# Substitutions in a minibinder on the strand and loop face of RsfS

## The tryptophan and its surroundings

The most distinctive residue on this face of the target is a tryptophan, a broad aromatic side chain set in a strand among charged neighbours. The target is the ribosomal silencing factor RsfS from the Terrabacteria group, a protein that binds the large ribosomal subunit and hinders its joining to the small one. The structures and binding effects discussed here were all calculated, never measured, so whether any of these designs really binds is unknown.

Target sequence: MSNQAKEMAQKIAEWIDEKKGKDIDVLNIENLSTIADYFVLASGTSTTQVQAIADHIEEKAEKFEEFSLLRKEGYREGRWILLDFNEVIVHVFHEEERDFYKLERLWQDAKNINLKRD

Starting binder, a 66-residue minibinder: SREEIRREVQEQIALMKALLASGKPMSRKAKREVLVRALILVTRAKQQNGDEEDIDELIDLMVKMQ

Predicted structure:
């Protein structure tokens, strides 16, 4: 369990919001899977925006030592970009791909800590 | 390539089935490596219009293993 992973996920959520990312979810999965401690999910309305969101995350993350990008997948297509920061995995979807039903089973019971308040 | 991704997906499915069937305990690190590899292959296969049944099976295996 790491407060660092939570802070990393929250920072990523803020950076996504700066690029107008939609449907941003920060999911604590540390008790559900060994794949990561957190998933951060977001959507863009175009492949260009999805790519721009991923670029922004990488650019901002370079300023912080705890962000080590281990892998980036799907960037060229811009429909589902995965950024693996080890304890945090980021999924940036084109909005048409967001409701990938079977994948959601991985975080089905996750605690969402990025709840909106009005 | 699509053919290479299809082969890798099928190899990953076979690996995960064998690991689950063996019942042998896995270290946390080893399990993570298997799950991350599966997730990466799902990502690649989905974007290459890969076989939906294979993708569904990979995800099912991930859920069982996690």
């Amino acid at each position: 369990m790491s407060n660092q992973a939570k802070e990393m996920a929250q920072k990523i959520a803020e950076w996504i919001d700066e690029k107008k990312g939609k449907d941003i979810d920060v999911l604590n999965i540390e008790n559900l899977s060994t794949i990561a401690d957190y998933f951060v999910l977001a959507s863009g309305t175009s492949t260009t925006q999805v790519q721009a969101i991923a670029d922004h995350i990488e650019e901002k993350a370079e300023k912080f030592e705890e962000f080590s990008l281990l892998r980036k997948e799907g960037y060229r297509e811009g429909r589902w970009i995965l950024l693996d920061f080890n304890e945090v995995i980021v999924h940036v979807f084109h909005e048409e791909e967001r409701d990938f039903y079977k994948l959601e089973r991985l975080w089905q019971d996750a605690k969402n800590i990025n709840l909106k308040r009005d | 390539s699509r053919e290479e991704i299809r082969r890798e997906v099928q190899e990953q499915i076979a690996l995960m089935k064998a690991l689950l069937a063996s019942g042998k305990p896995m270290s946390r690190k080893a399990k993570r490596e298997v799950l991350v590899r599966a997730l990466i292959l799902v990502t690649r296969a989905k974007q290459q219009n890969g076989d939906e049944e294979d993708i569904d099976e990979l995800i099912d295996l991930m859920v069982k293993m996690q």

The tryptophan is W80. Beside it in the target's strands lay E73, L82, D84 and H91; a loop from L32 to D37 bordered one side, and a helix carrying K102, L103, R105 and L106 bordered another. The binder met this surface mostly with helix 2. Its L35, V36 and L39 lay against the target's I35, its R32 reached D84 and N86, and its V42, T43, K46 and Q47 gathered around W80. Helix 3 added I59, D60, M62 and V63 against the target's helix. Each step below was compared with the best design so far, which at first was this starting binder.

## Helix 2 between the I35 loop and W80

The first step was L35R/I55V. The model predicted strongly impaired binding to the target, and the starting binder remained the best design so far. Binder residue L35 had packed against the target's I35. R35 kept that contact and added hydrogen bonds to S33 and T34, while V55 made no lasting contact. A likely reason is that a charged side chain suited the greasy surface of I35 poorly, though the two substitutions were not separated.

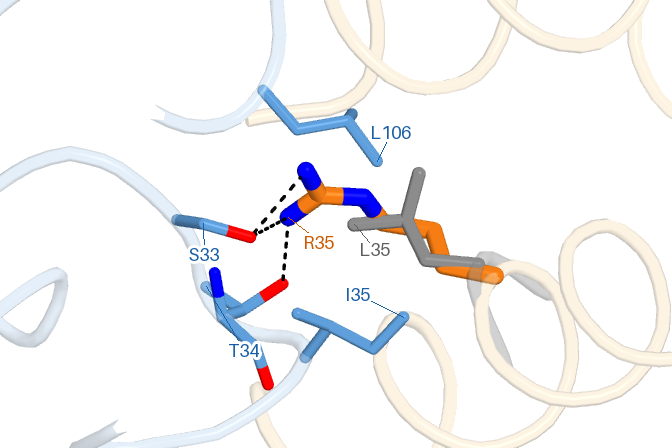
Close-up of L35R near the target's S33, T34, I35 and L106, with the old side chain gray, the new one orange and the target's residues blue. In every panel, a dashed line is a polar contact in that particular model; only those that persist from model to model count as bonds in the text.

The next step, Q47H, was predicted to render the binder about equally potent at binding the target, so it was not carried forward. Q47 had packed on W80 and hydrogen-bonded to its backbone; H47 lay against the target's E77 instead. The loss of one set of polar and packing contacts was perhaps offset by the other.

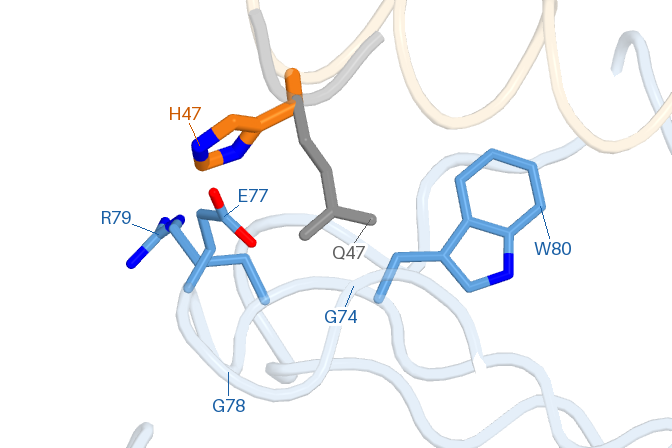
Close-up of Q47H with the target's G74, E77, G78, R79 and W80.

K46M/M62I followed, and this variant was expected to bind the target about as tightly as the best design so far, which was kept. M46 still touched W80 but exchanged F100 for D99 and K102, and I62 stayed on L106 as M62 had. Both replacements were hydrophobic and remained in contact, which may be why little changed, even though the binder's V36 and L39 lost their contacts with I35.

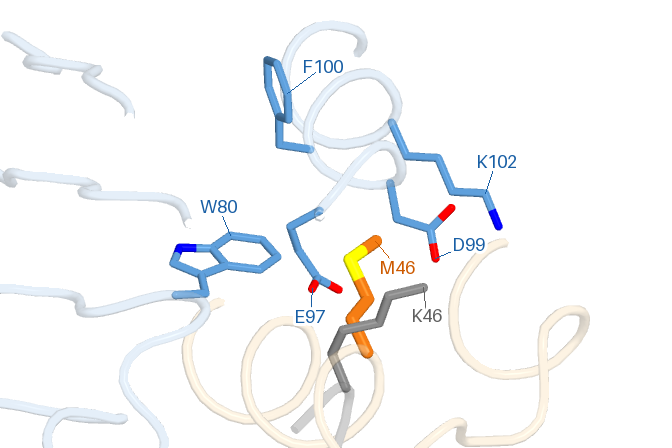
Close-up of K46M with the target's W80, E97, D99, F100 and K102.

For L35Y, the model output was impaired binding to the target, by a plain margin, and the starting binder stayed in place. Y35 still packed on the target's I35, but the neighbouring V36 and L39 no longer did, and the binder's Q66 lost its hydrogen bond to S33. The larger, partly polar tyrosine probably fitted this spot less well than leucine.

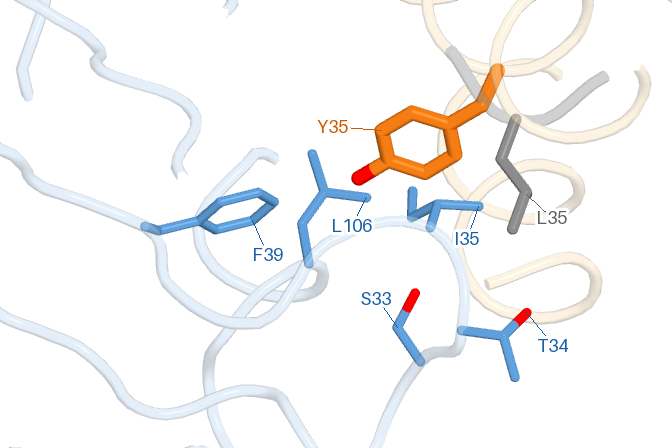
Close-up of L35Y with the target's S33, T34, I35, F39 and L106.

R28H/L39E was predicted to make the binder less potent at binding the target than the best design so far, again plainly, and was dropped. H28 kept the contact with T34 that R28 had made. At position 39 the change was greater: L39 had packed on I35, L82, H91 and L103, whereas E39 touched only the target's F39 and H91, with a hydrogen bond to H91. Placing a negative charge where leucine had met hydrophobic residues is a plausible cause, but the pair was tested together.

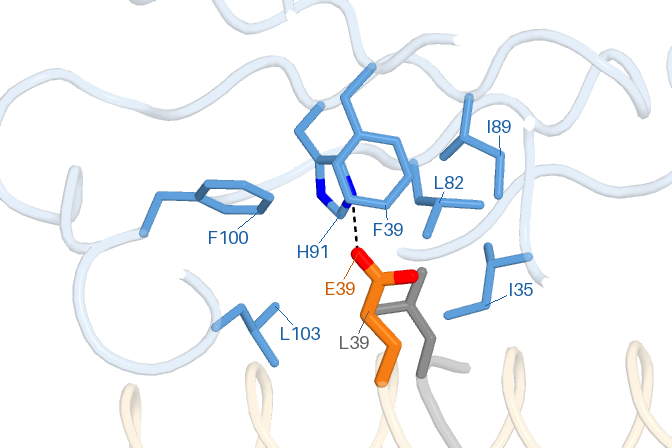
Close-up of L39E with the target's I35, F39, L82, I89, H91, F100 and L103.

## The acidic edge at D84 and N86

The R32N/Q47Y variant was predicted to bind the target far less tightly than the best design so far, which was retained. R32 had formed a salt bridge with D84 and hydrogen bonds with N86 and the backbone of I35, while Q47 had held W80. The model could not settle on a credible placement for the variant, so no new contacts can be read. Asparagine lacks arginine's positive charge, which may have mattered beside D84, but Q47Y could have contributed as well.

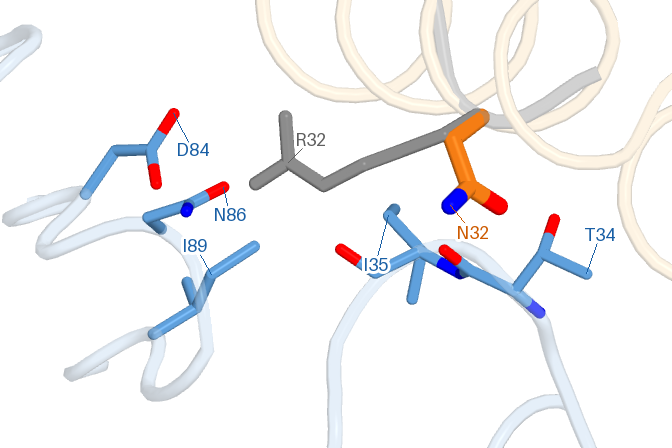
Close-up of R32N laid onto the earlier design's pose, with the target's T34, I35, D84, N86 and I89.

V36K came next, and the model predicted improved binding to the target; this variant became the best design so far. V36 had only packed on I35. K36 kept that contact, formed a salt bridge with D84 and hydrogen-bonded to N86 and its backbone, despite sitting close to the like-charged R71. The binder's R32 gave up D84 and now hydrogen-bonded to the backbone of T34. The gain plausibly came from lysine's positive charge beside an acidic residue.

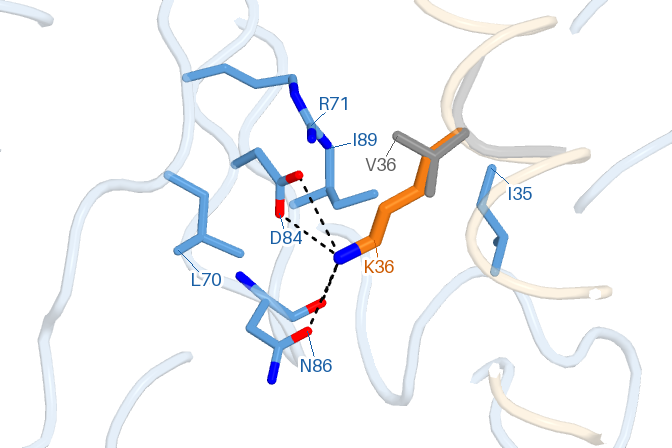
Close-up of V36K with the target's I35, L70, R71, D84, N86 and I89.

## Helix 3 and the T34 edge

I59D was expected to leave the binder much less potent at binding the target than the best design so far, and K36 was carried on without it. In helix 3, I59 had packed on the target's K102. D59 had only a marginal contact with R105, although opposite charges might have been expected to attract. Elsewhere, the binder's V42 lost W80 and its R44 lost its salt bridge with E73. The shorter, charged side chain probably could not replace isoleucine's packing.

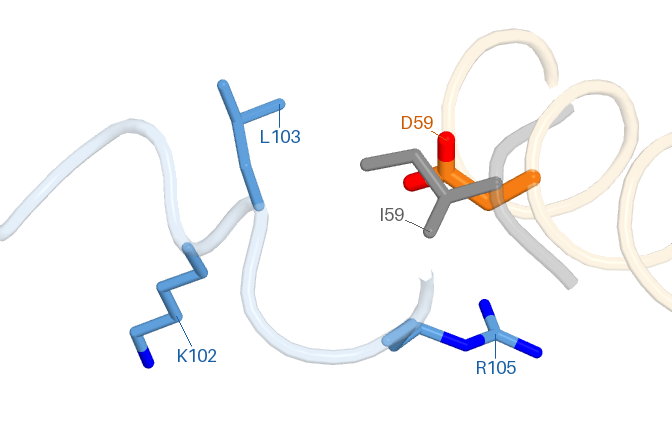
Close-up of I59D with the target's K102, L103 and R105.

The K31E variant was predicted to bind the target about as tightly as the best design so far, and was not adopted. K31 had packed on T34; E31 did the same and added a hydrogen bond to it. Since reversing the charge made no clear difference, charge at this position seemed to matter little.

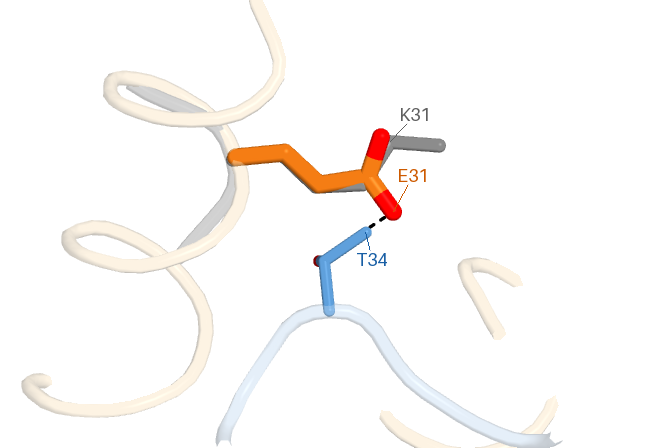
Close-up of K31E with the target's T34.

## From the D37 loop across to W80

For R32F/Q47M, the model output was severely impaired binding to the target, and the substitutions were discarded. In the K36 design, R32 had formed a salt bridge with the target's D37 and a hydrogen bond to the backbone of T34. F32 still packed on T34 and I35, but had no charge to offer D37. M47 left W80 for E77 and R79, and K36 lost its hydrogen bonds with N86. The lost charge at position 32 is a reasonable suspect, though not an isolated one.

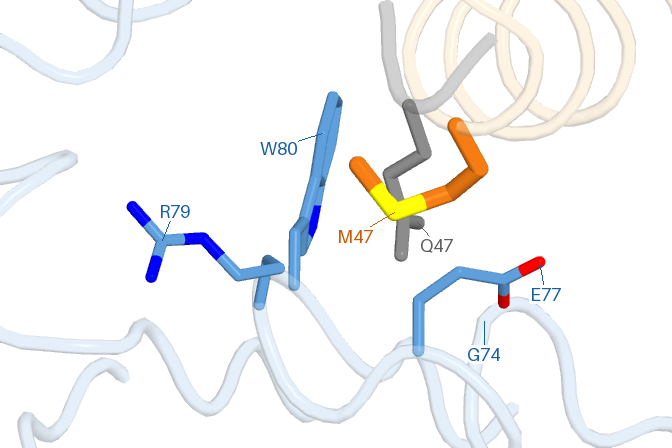
Close-up of Q47M with the target's G74, E77, R79 and W80.

T43F was predicted to render the binder far less potent at binding the target than the best design so far, and T43 was kept. T43 had packed on W80 alone. F43 touched E73, G74, W80, I81 and L82, yet the binder's V42 and Q47 lost their packing on W80. Phenylalanine was probably too bulky here, crowding its neighbours despite its own extra contacts.

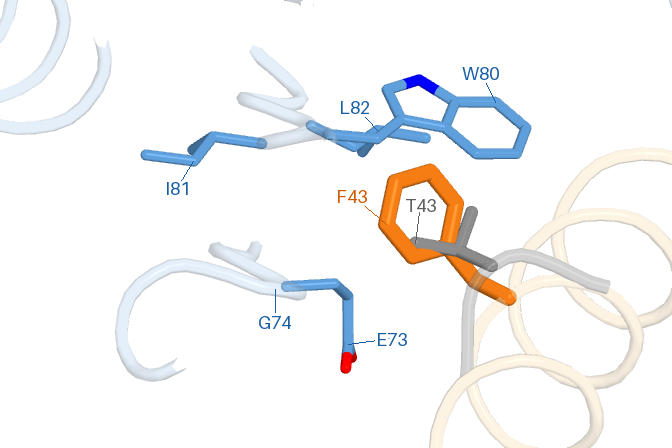
Close-up of T43F with the target's E73, G74, W80, I81 and L82.

## Position 36 revisited

The K36S variant was predicted to bind the target much less tightly than the best design so far, so K36 stayed. S36 barely reached I35, R71 and D84, and the salt bridge with D84 disappeared. The binder's R32 recovered hydrogen bonds with N86, but its neighbour E33 lost a salt bridge with R71. Serine is short and uncharged, which probably explains much of the loss.

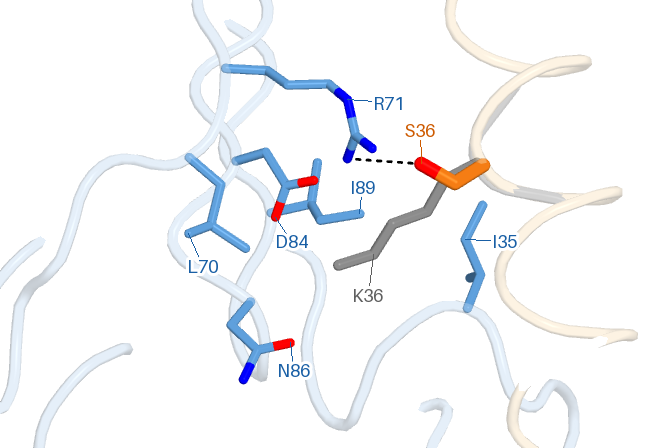
Close-up of K36S with the target's I35, L70, R71, D84, N86 and I89.

With R32T/K36Q, the model predicted greatly impaired binding to the target, and neither substitution was kept. T32 held on to T34 but lost the salt bridge with D37. Q36 hydrogen-bonded to the backbone of I35 and no longer engaged D84 or N86. Two positive charges facing acidic residues were removed together, a likely cause that cannot be divided between them.

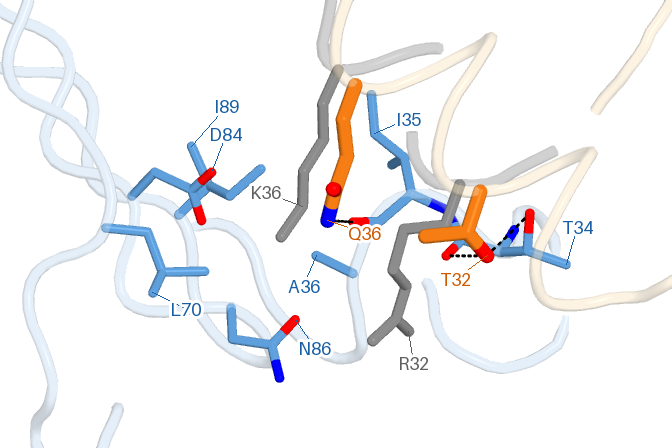
Close-up of K36Q and R32T with the target's T34, I35, A36, L70, D84, N86 and I89.

K36W/T43F was likewise expected to be far less potent at binding the target than the best design so far, and was set aside. W36 packed on R71, D84 and I89 without the salt bridge or hydrogen bonds of K36. F43 again lay on E73, G74 and W80. Tryptophan could not supply lysine's charge, but T43F had already scored poorly by itself, so the share due to W36 is unclear.

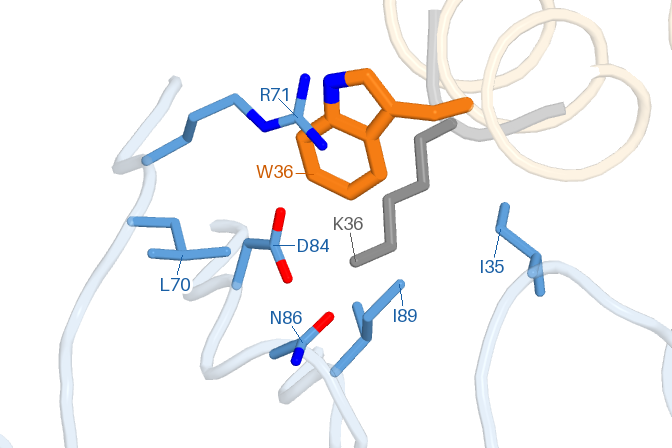
Close-up of K36W with the target's I35, L70, R71, D84, N86 and I89.

## The W80 and E73 patch

The V42I/Q47E variant was predicted to bind the target more tightly than the best design so far and took its place. V42 had packed on W80; I42 packed on both W80 and F100. E47 gave up W80 and lay against E77, a residue of like charge. The larger hydrophobic side chain at position 42 may account for the gain, since the E47 contact looks unfavourable, but neither substitution was tested alone.

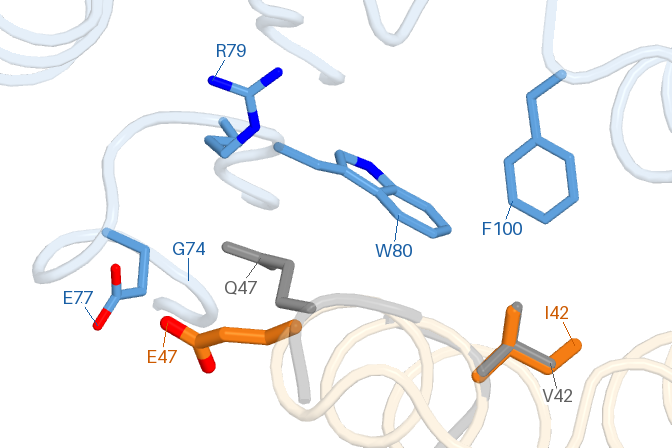
Close-up of Q47E and V42I with the target's G74, E77, R79, W80 and F100.

For T43L, the model output was improved binding to the target, and the variant became the best design so far. T43 had touched W80; L43 packed on both W80 and E73. The binder's L39 lost I89 and its K46 lost W80, so the gain was not a matter of more contacts everywhere. Leucine is more hydrophobic than threonine and less bulky than phenylalanine, which probably suited this place beside the tryptophan.

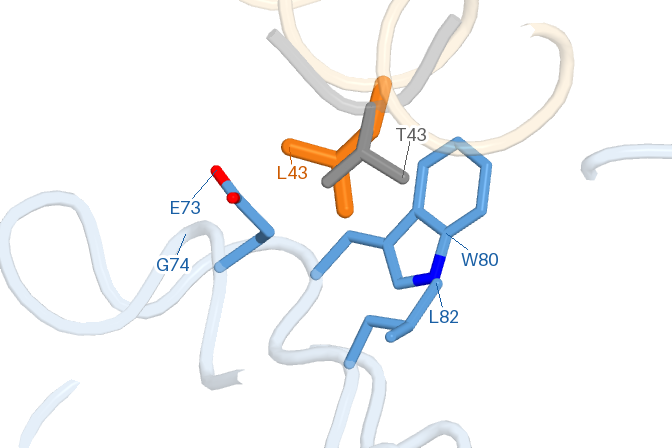
Close-up of T43L with the target's E73, G74, W80 and L82.

## Leucines at the I35 loop

L35N was predicted to make the binder plainly less potent at binding the target than the best design so far, and L35 was kept. L35 had packed on T34 and I35. N35 kept I35 and formed a hydrogen bond to T34, while the binder's R32 lost its hydrogen bond to the backbone of I35. A polar side chain was probably a poor exchange for leucine's hydrophobic surface.

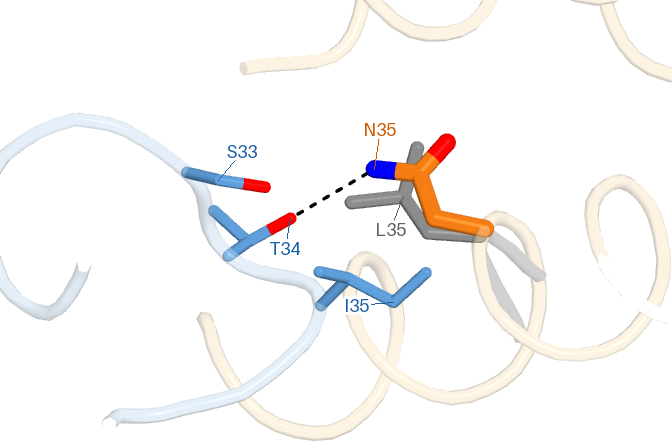
Close-up of L35N with the target's S33, T34 and I35.

The L39Y variant was predicted to bind the target far less tightly than the best design so far, and was rejected. L39 had packed on I35, W80 and L82. Y39 kept I35 but turned to the target's F39, H91 and W107, and the whole modelled pose shifted. The binder's L35 lost both T34 and I35. Tyrosine was probably too large for a space that leucine had filled.

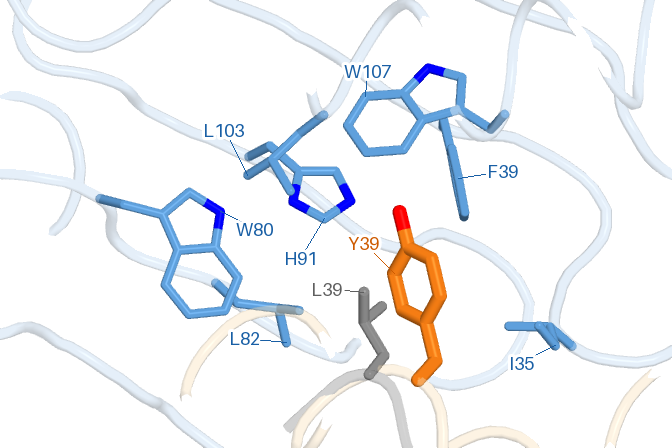
Close-up of L39Y with the target's I35, F39, W80, L82, H91, L103 and W107.

The overall best was therefore the design carrying V36K, V42I, T43L and Q47E, whose binding was predicted to be far better than that of the starting binder.

Final binder: SREEIRREVQEQIALMKALLASGKPMSRKAKREVLKRALILILRAKEQNGDEEDIDELIDLMVKMQ

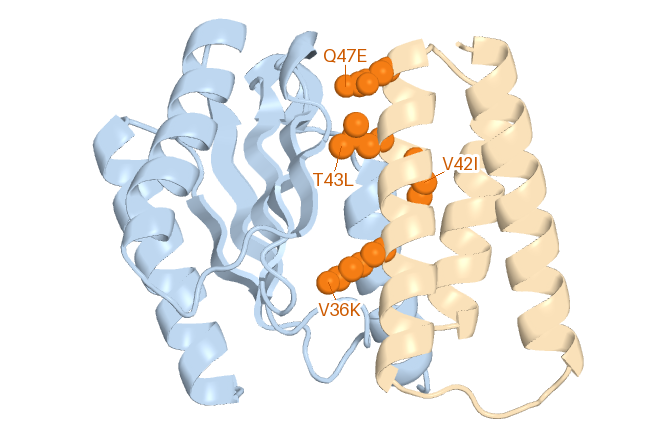
The whole final complex, with the target pale blue, the binder pale orange and the side chains that differ from the start shown as orange spheres.

## What this target wants from a binder

The predictions favor a helix that sets hydrophobic side chains against I35 and W80 and positive charge against the acidic residues nearby. At binder position 35, leucine was preferred: arginine, tyrosine and asparagine all kept touching I35 and all fared worse. Position 39 also favored leucine, with tyrosine far worse and glutamate worse in a paired test.

Position 36 called for lysine, which could pair with D84 and N86; valine, serine and, in paired tests, glutamine and tryptophan all did less well. Arginine at position 32 appears valuable for D37 and the backbone of the T34 and I35 loop, although each of its replacements came with a second substitution.

Next to W80, position 43 favored a mid-sized hydrophobic side chain: leucine improved on threonine, while phenylalanine was far worse. Isoleucine at position 42 probably helps, but it arrived together with Q47E, so its share is uncertain. Position 47 tolerated histidine, and its glutamate remains unproven on its own. In helix 3, I59 should stay hydrophobic rather than become aspartate, even with K102 and R105 close by. Position 31 accepted either charge.

What the predictions advise against is polar or charged replacement of the leucines facing I35, loss of the positive charge opposite D84, and oversized aromatics in the packed middle of helix 2. New contacts alone were a poor guide, since several variants gained them and still fared worse.